Researcher: The target is the Microcin-D immunity protein from Gammaproteobacteria.

Target sequence: MSKKLIDFARNFIASNIDADEFADPYIAMWKAERNARQLTIDGPDVDEASSSLFCLADSYNPDVRREEYELDDNALRTGVKATLEKFNLLHNV

Starting minibinder: SKTVTEYFNEMEKVIDELIPKIKKVGEGDEELIEEILKAAREEIEKLLADSRLYEFAKYFLMRLAKAAKDKELKEKLKEIWDEYFIENQ

Folding the sequences together gives this model.
Amino acid sequence: MSKKLIDFARNFIASNIDADEFADPYIAMWKAERNARQLTIDGPDVDEASSSLFCLADSYNPDVRREEYELDDNALRTGVKATLEKFNLLHNV
Amino acid sequence: SKTVTEYFNEMEKVIDELIPKIKKVGEGDEELIEEILKAAREEIEKLLADSRLYEFAKYFLMRLAKAAKDKELKEKLKEIWDEYFIENQ
Repeated sequence: MSKKLIDFARNFIASNIDADEFADPYIAMWKAERNARQLTIDGPDVDEASSSLFCLADSYNPDVRREEYELDDNALRTGVKATLEKFNLLHNV
Repeated sequence: SKTVTEYFNEMEKVIDELIPKIKKVGEGDEELIEEILKAAREEIEKLLADSRLYEFAKYFLMRLAKAAKDKELKEKLKEIWDEYFIENQ
């Protein structure tokens, strides 16, 4: 896994960027890493973490009319933080 | 053994196969609805059998529900969501 994906998620958790600034760029970077076959390079835990973060980012919807299965900013933050904590990746917050 | 990325790619293939069917559902398409729901349940059960893939199962169902335009299909997909992700509270 690229450190870039994890570091970008850390910036979001640290509130250096908001959910609108996080979600779409994360999705694009994750897809680029997948296309380059780089998602597994840093081992299985980082592969799981980054791919779980993709699912969360792609489920984010800023519109207040979001569906029950979609995430607002706070739910996205909670999920991203929990994912990073699960794998001891929550550094330099 | 499969990587998480390989499971994601397999799930994405199922999504890509189901979304055109989901978008075609119209009035009276009970057989198509049941076909979609059966395939969705099968994929969700596969994903939930692996503790690494819990977020994938939620994402999979979100992708299908978001594509659905037919009211009955939307309601049945929400029932599946409630069954797997809400009723275990």

All structures and binding effects here are computed, not measured.

How does mutating the binder's tryptophan 81 to phenylalanine alter predicted recognition of the target?

Modeller: Predicted recognition is about the same. Either ring, on the binder's fourth helix, rests against the target's loop residue Tyr69, so the smaller one seems sufficient. The starting design remains the current lead.

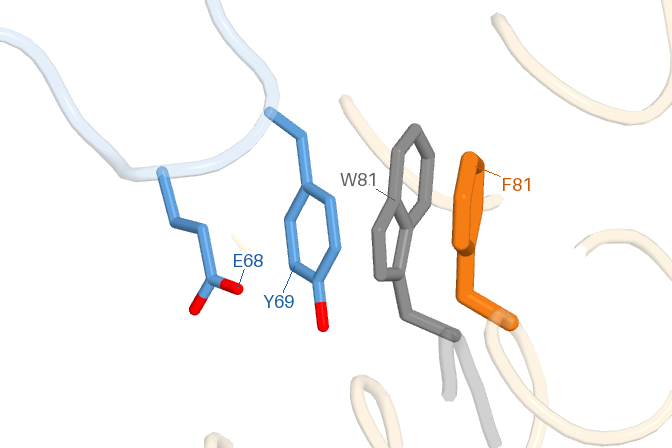
Tryptophan 81 to phenylalanine beside target Glu68 and Tyr69, with the old side chain gray, the new one orange and target residues blue. These views use one predicted model apiece and draw its polar contacts as dashes; the text follows the consensus of the predictions, so the two can differ.

Researcher: Does phenylalanine 8 to isoleucine impair predicted binding?

Modeller: Yes, severely. Phe8, on the binder's first helix, lies against the target's Trp30, Phe54 and Cys55, while isoleucine reaches only Trp30. A shorter, branched side chain probably cannot span this hydrophobic patch, and Phe8 stays.

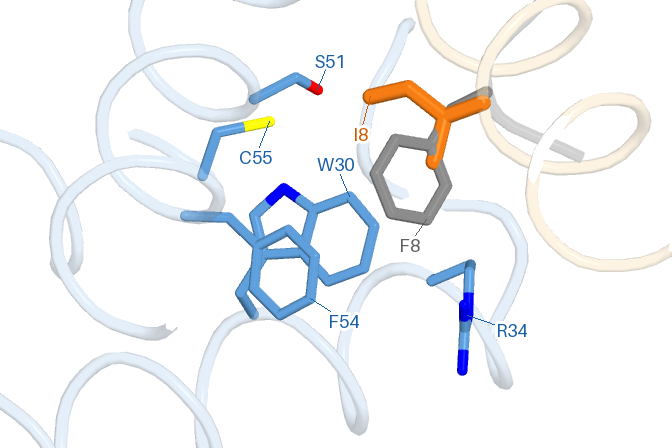
Phenylalanine 8 to isoleucine near target Trp30, Phe54 and Cys55.

Researcher: Does asparagine 9 to glutamine raise, lower or preserve computed binding?

Modeller: It preserves computed binding. The binder's Asn9 hydrogen-bonds to the target's Arg34 and glutamine makes no lasting contact, so that bond appears to contribute little. The current lead is unchanged.

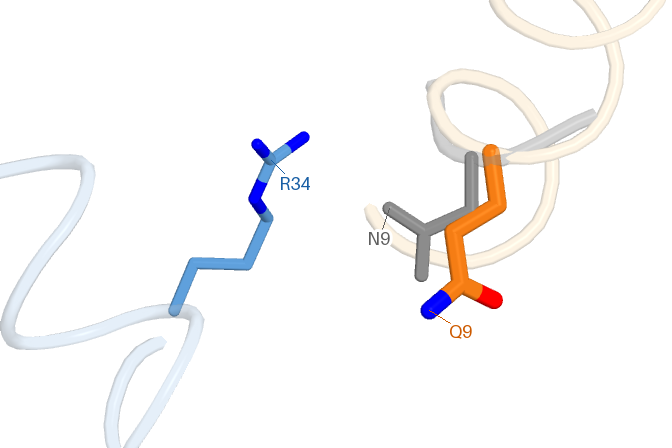
Asparagine 9 to glutamine near target Arg34.

Researcher: Is the binder predicted to be a stronger partner with phenylalanine 8 to tryptophan, glutamate 12 to valine, alanine 65 to proline and aspartate 82 to leucine?

Modeller: No, a much weaker one is predicted, and the variant is dropped. Trp8 keeps the hydrophobic contacts, but Val12 loses the salt bridge to the target's Arg34. Pro65 still touches target Tyr69 but may distort the binder's third helix. Leu82 removes a like-charge pairing with target Glu68. No single mutation can be blamed.

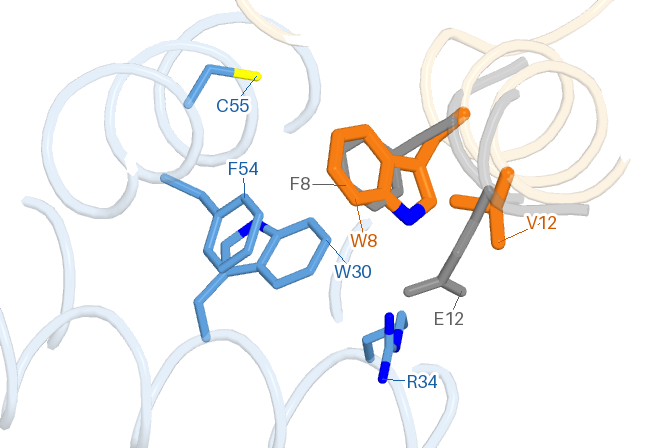
Phenylalanine 8 to tryptophan and glutamate 12 to valine near target Trp30, Arg34, Phe54 and Cys55.

Researcher: Should isoleucine 15 to methionine, glycine 26 to asparagine, alanine 40 to threonine and glutamate 55 to isoleucine make the binder stick better?

Modeller: Yes, predicted binding improves, and this variant becomes the current lead. Of these binder positions, only 55, on the third helix, touches the target. Glutamate meets target Ser52, while isoleucine also covers Cys55. Elsewhere, the binder's Lys66 and Lys74 gain salt bridges to target Glu70 and Glu67. Better nonpolar packing is a plausible cause, though the other mutations may contribute.

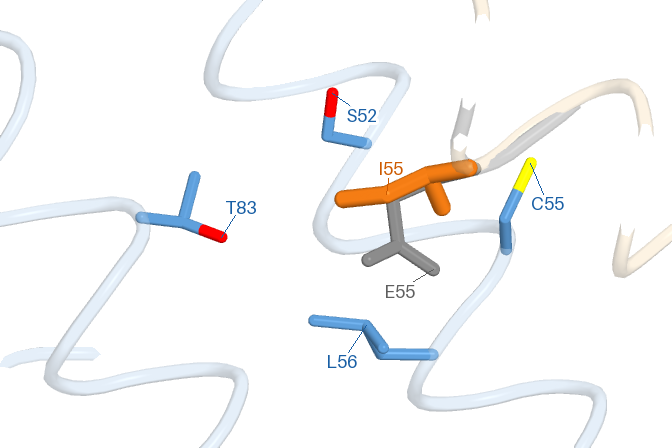
Glutamate 55 to isoleucine near target Ser52, Cys55 and Leu56.

Researcher: How do arginine 63 to glutamate, lysine 74 to leucine and lysine 78 to valine alter modelled recognition?

Modeller: Modelled recognition worsens sharply, so none is kept. The original residues form salt bridges with the target's Asp58, Glu67 and Glu68, respectively. All are lost, and the binder's Glu63 puts a negative charge beside Asp58. Together, the mutations probably spoil the match to this acidic surface.

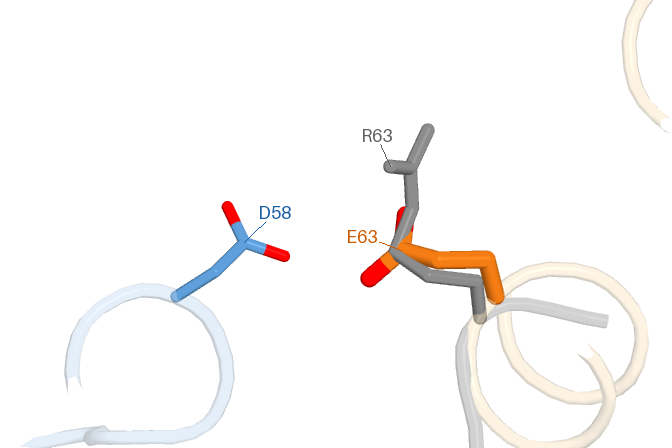
Arginine 63 to glutamate near target Asp58.

Researcher: Do threonine 3 to histidine, glutamate 12 to tyrosine, alanine 65 to isoleucine and lysine 66 to isoleucine impair predicted binding?

Modeller: Yes, predicted binding is impaired, and the current lead stands. The binder's His3 gains packing and a hydrogen bond to target Asp47, and Ile65 still meets target Tyr69. However, Tyr12 and Ile66 give up salt bridges to target Arg34 and Glu70, which may outweigh the gains.

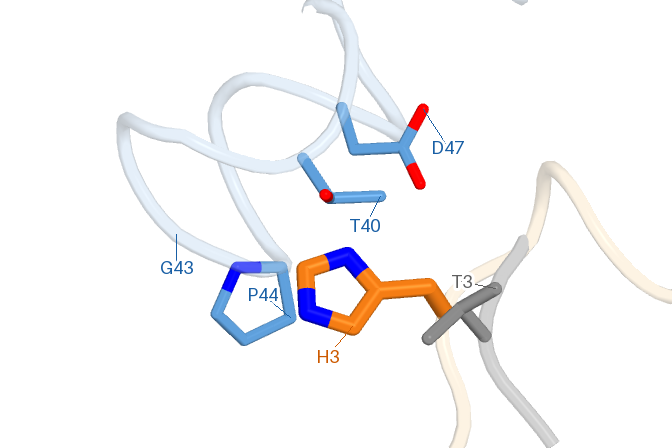
Threonine 3 to histidine near target Thr40, Gly43, Pro44 and Asp47.

Researcher: Do phenylalanine 8 to aspartate, glutamate 12 to aspartate and phenylalanine 56 to leucine raise, lower or preserve computed binding?

Modeller: They lower computed binding greatly and are discarded. The binder's Asp12 keeps the bridge to target Arg34, but Asp8 only grazes the hydrophobic patch. Leu56 just brushes target Cys55, where phenylalanine covered both Ser51 and Cys55. Given the earlier isoleucine result, losing Phe8 is the likeliest cause.

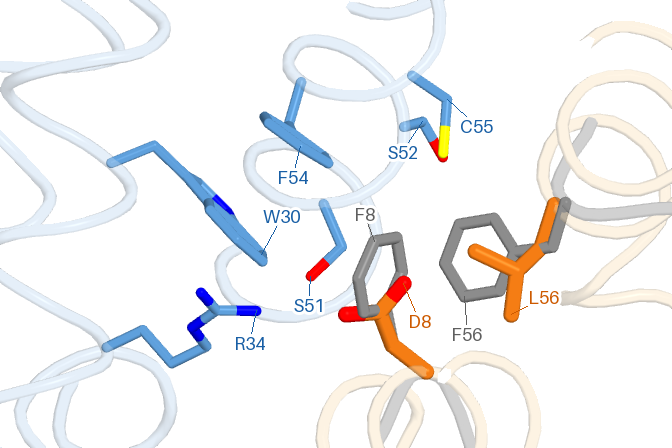
Phenylalanine 8 to aspartate and phenylalanine 56 to leucine near target Trp30, Ser51, Phe54 and Cys55.

Researcher: Would phenylalanine 8 to tyrosine, phenylalanine 56 to tyrosine, tyrosine 59 to lysine and lysine 78 to glutamine give a stronger predicted partner?

Modeller: No, a far weaker one is predicted. The binder has no reliable placement, so the new contacts cannot be read. In the current lead, which stands, Tyr59 lies against target Phe54 and Cys55 and hydrogen-bonds to Asp58. Removing that ring while adding hydroxyls nearby might disrupt the core of the interface.

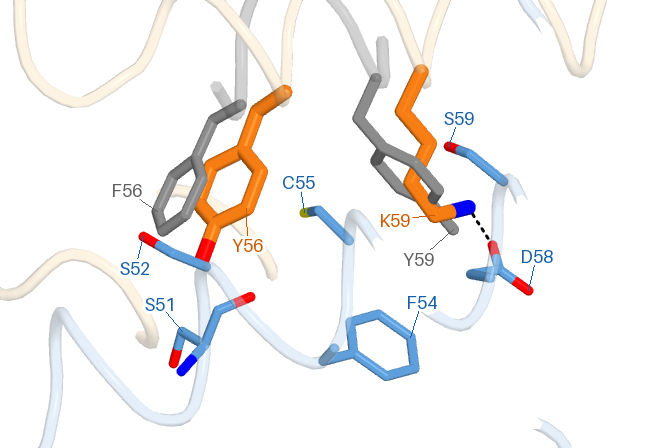
Tyrosine 59 to lysine and phenylalanine 56 to tyrosine near target Ser51, Phe54, Cys55 and Asp58.

Researcher: Is arginine 52 to isoleucine expected to make the binder stick better?

Modeller: No, predicted binding is worse, so arginine stays. Both side chains touch the target's Glu48 from a binder loop, although the binder's Thr3 now loses target Thr40. Positive charge may suit this acidic neighbour even without a salt bridge.

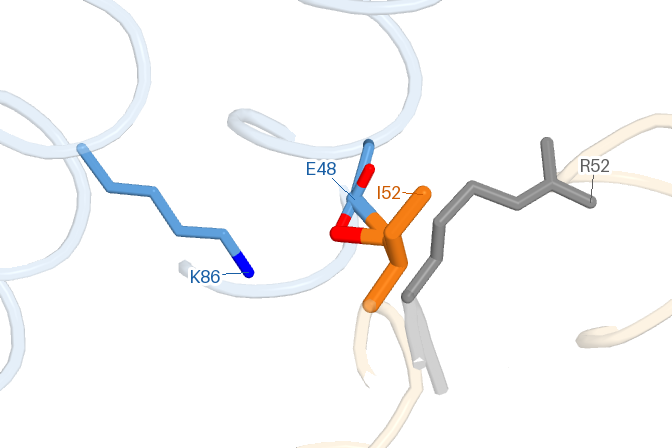
Arginine 52 to isoleucine near target Glu48 and Lys86.

Researcher: How does lysine 78 to arginine alter predicted recognition?

Modeller: Predicted recognition hardly changes. Arginine keeps the salt bridge to target Glu68 and adds contact with Tyr69, suggesting that either positive side chain serves. The current lead keeps lysine.

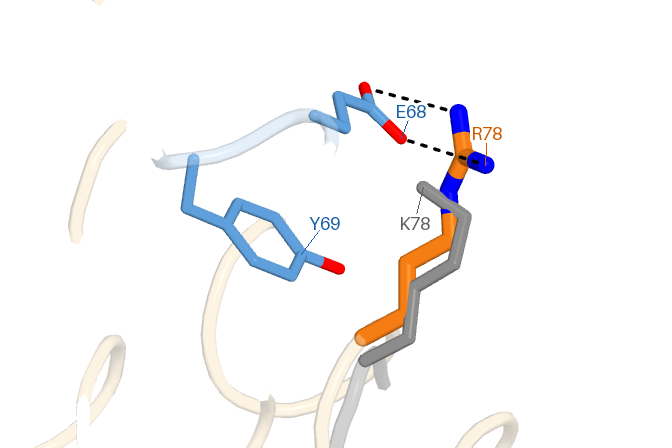
Lysine 78 to arginine near target Glu68 and Tyr69.

Researcher: Do threonine 3 to methionine, isoleucine 55 to serine and lysine 66 to tyrosine impair modelled binding?

Modeller: Yes, heavily, and they are set aside. The binder's Met3 touches more of the target, but Tyr66 trades the salt bridge with target Glu70 for packing and a backbone hydrogen bond to Tyr69. Ser55 keeps its neighbours while offering less nonpolar surface, and the binder's Thr5 loses a backbone bond to target Asp47. The contacts do not fully explain so large a drop.

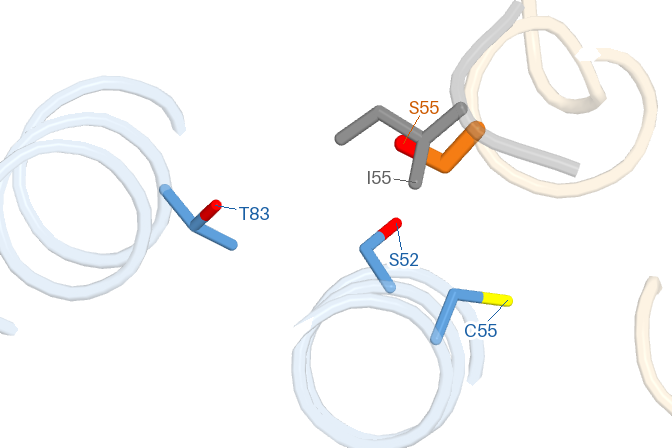
Isoleucine 55 to serine near target Ser52 and Cys55.

Researcher: Do alanine 65 to glycine, lysine 66 to isoleucine and lysine 74 to glutamate raise, lower or preserve computed binding?

Modeller: They lower computed binding, so the current lead holds. The binder's Gly65 scarcely reaches target Tyr69, Ile66 cannot form the bridge to Glu70, and Glu74 faces target Glu67 with a like charge. Each could loosen the hold on this acidic loop.

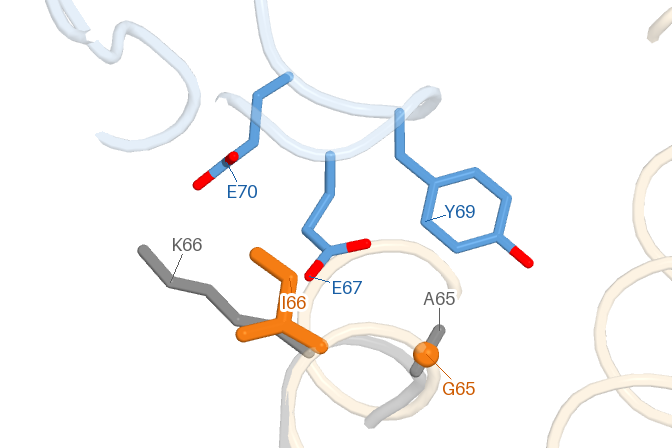
Lysine 66 to isoleucine and alanine 65 to glycine near target Glu67, Tyr69 and Glu70.

Researcher: Do asparagine 9 to aspartate, phenylalanine 56 to asparagine and isoleucine 86 to valine make a stronger predicted partner?

Modeller: Yes, a stronger one is predicted, and it becomes the current lead. The binder's Asp9 turns a hydrogen bond with target Arg34 into a salt bridge. Asn56 hydrogen-bonds to target Ser51 while still touching Cys55, so a ring is evidently not required there. Val86 makes no lasting target contact. Either new polar interaction could account for the gain.

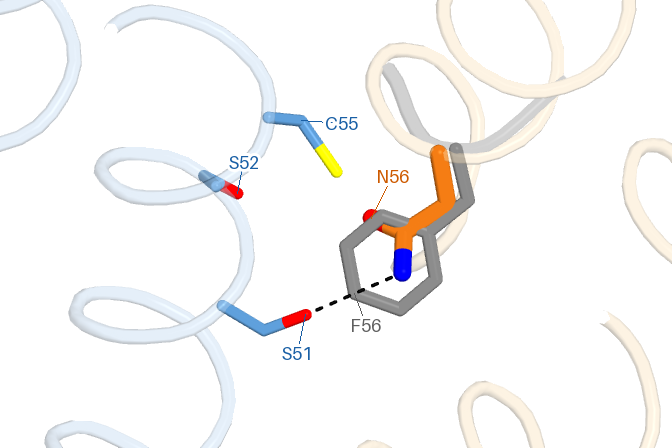
Phenylalanine 56 to asparagine near target Ser51, Ser52 and Cys55.

Researcher: Should alanine 67 to asparagine make the binder stick better?

Modeller: No, predicted binding stays roughly level. Neither residue at this position on the binder's third helix engages the target, and alanine is retained.

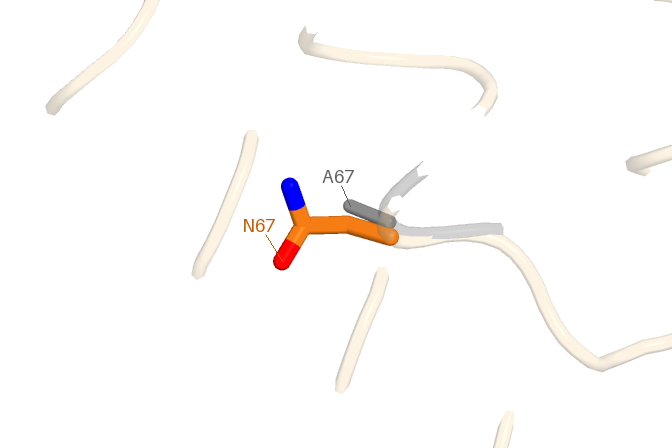
Alanine 67 to asparagine, with no target residue close enough to draw.

Researcher: How do valine 4 to asparagine, isoleucine 55 to serine, alanine 65 to leucine and lysine 66 to histidine alter modelled recognition?

Modeller: Modelled recognition worsens, and the variant is dropped. The binder's Asn4 gains a hydrogen bond to target Ser51 while Asn56 loses its own, perhaps through competition. Ser55 lets go of target Leu56, His66 loses Glu70, and Leu65 still meets Tyr69. The binder's Tyr59 also loses its bond to target Asp58, so the cost may be shared.

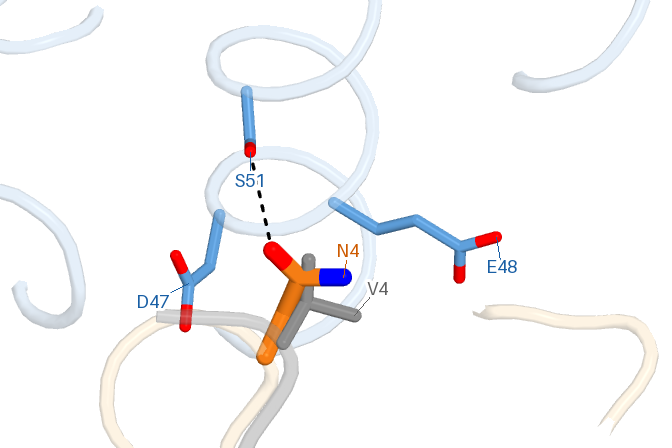
Valine 4 to asparagine near target Asp47, Glu48 and Ser51.

Researcher: Does aspartate 82 to arginine impair predicted binding?

Modeller: No, it improves predicted binding and is carried forward. On the binder's fourth helix, a negative charge beside target Glu68 gives way to a salt bridge. The binder's Lys78 shifts its bridge from Glu68 to Glu67, Lys74 leaves Glu67 to hydrogen-bond with target Tyr69, and Lys66 loses its bridge to Glu70. As the only mutation, the charge reversal earns the credit, probably by turning repulsion into attraction.

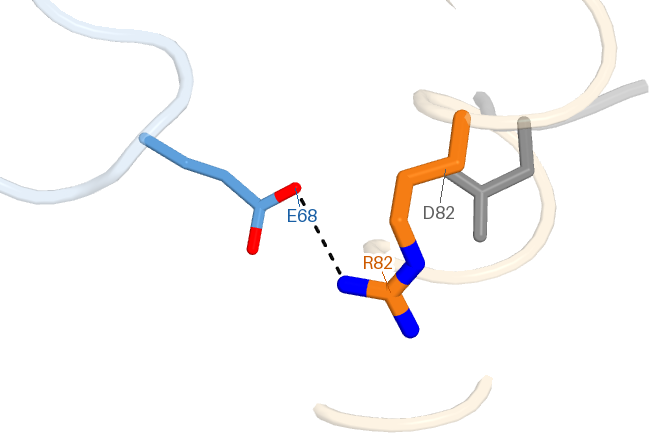
Aspartate 82 to arginine near target Glu68.

Researcher: Which design is best overall, and what does this target want?

Modeller: The Arg82 variant, which is predicted to bind far better than the starting design. It also carries Asp9, Met15, Asn26, Thr40, Ile55, Asn56 and Val86.

Final sequence: SKTVTEYFDEMEKVMDELIPKIKKVNEGDEELIEEILKATREEIEKLLADSRLYINAKYFLMRLAKAAKDKELKEKLKEIWREYFVENQ

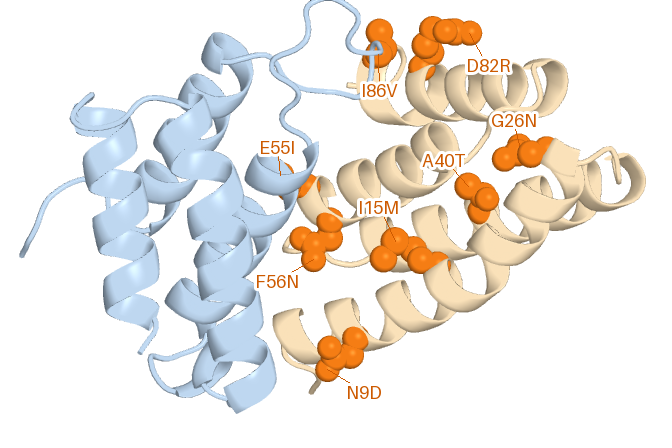
The final complex, with the target pale blue, the binder pale orange and side chains that differ from the start as orange spheres.

The predictions favor phenylalanine at binder position 8, against the target's Trp30 and Phe54, with Tyr59 alongside reaching Cys55 and Asp58. They favor acidic residues at 9 and 12 for target Arg34, nonpolar isoleucine at 55, and asparagine at 56 for target Ser51, although those choices were judged only in combinations. The binder's Val4 and Thr5 hold target Asp47, and its Met62, Ala65 and an aromatic residue at 81 surround target Tyr69.

The target's acidic regions appear to want positive partners: binder Arg52 near Glu48, Arg63 near Asp58, and basic residues at 74, 78 and 82 along the loop from Glu67 to Glu70. The predictions argue against shrinking Phe8, placing negative charge opposite those acidic residues, or trading salt bridges for extra bulk.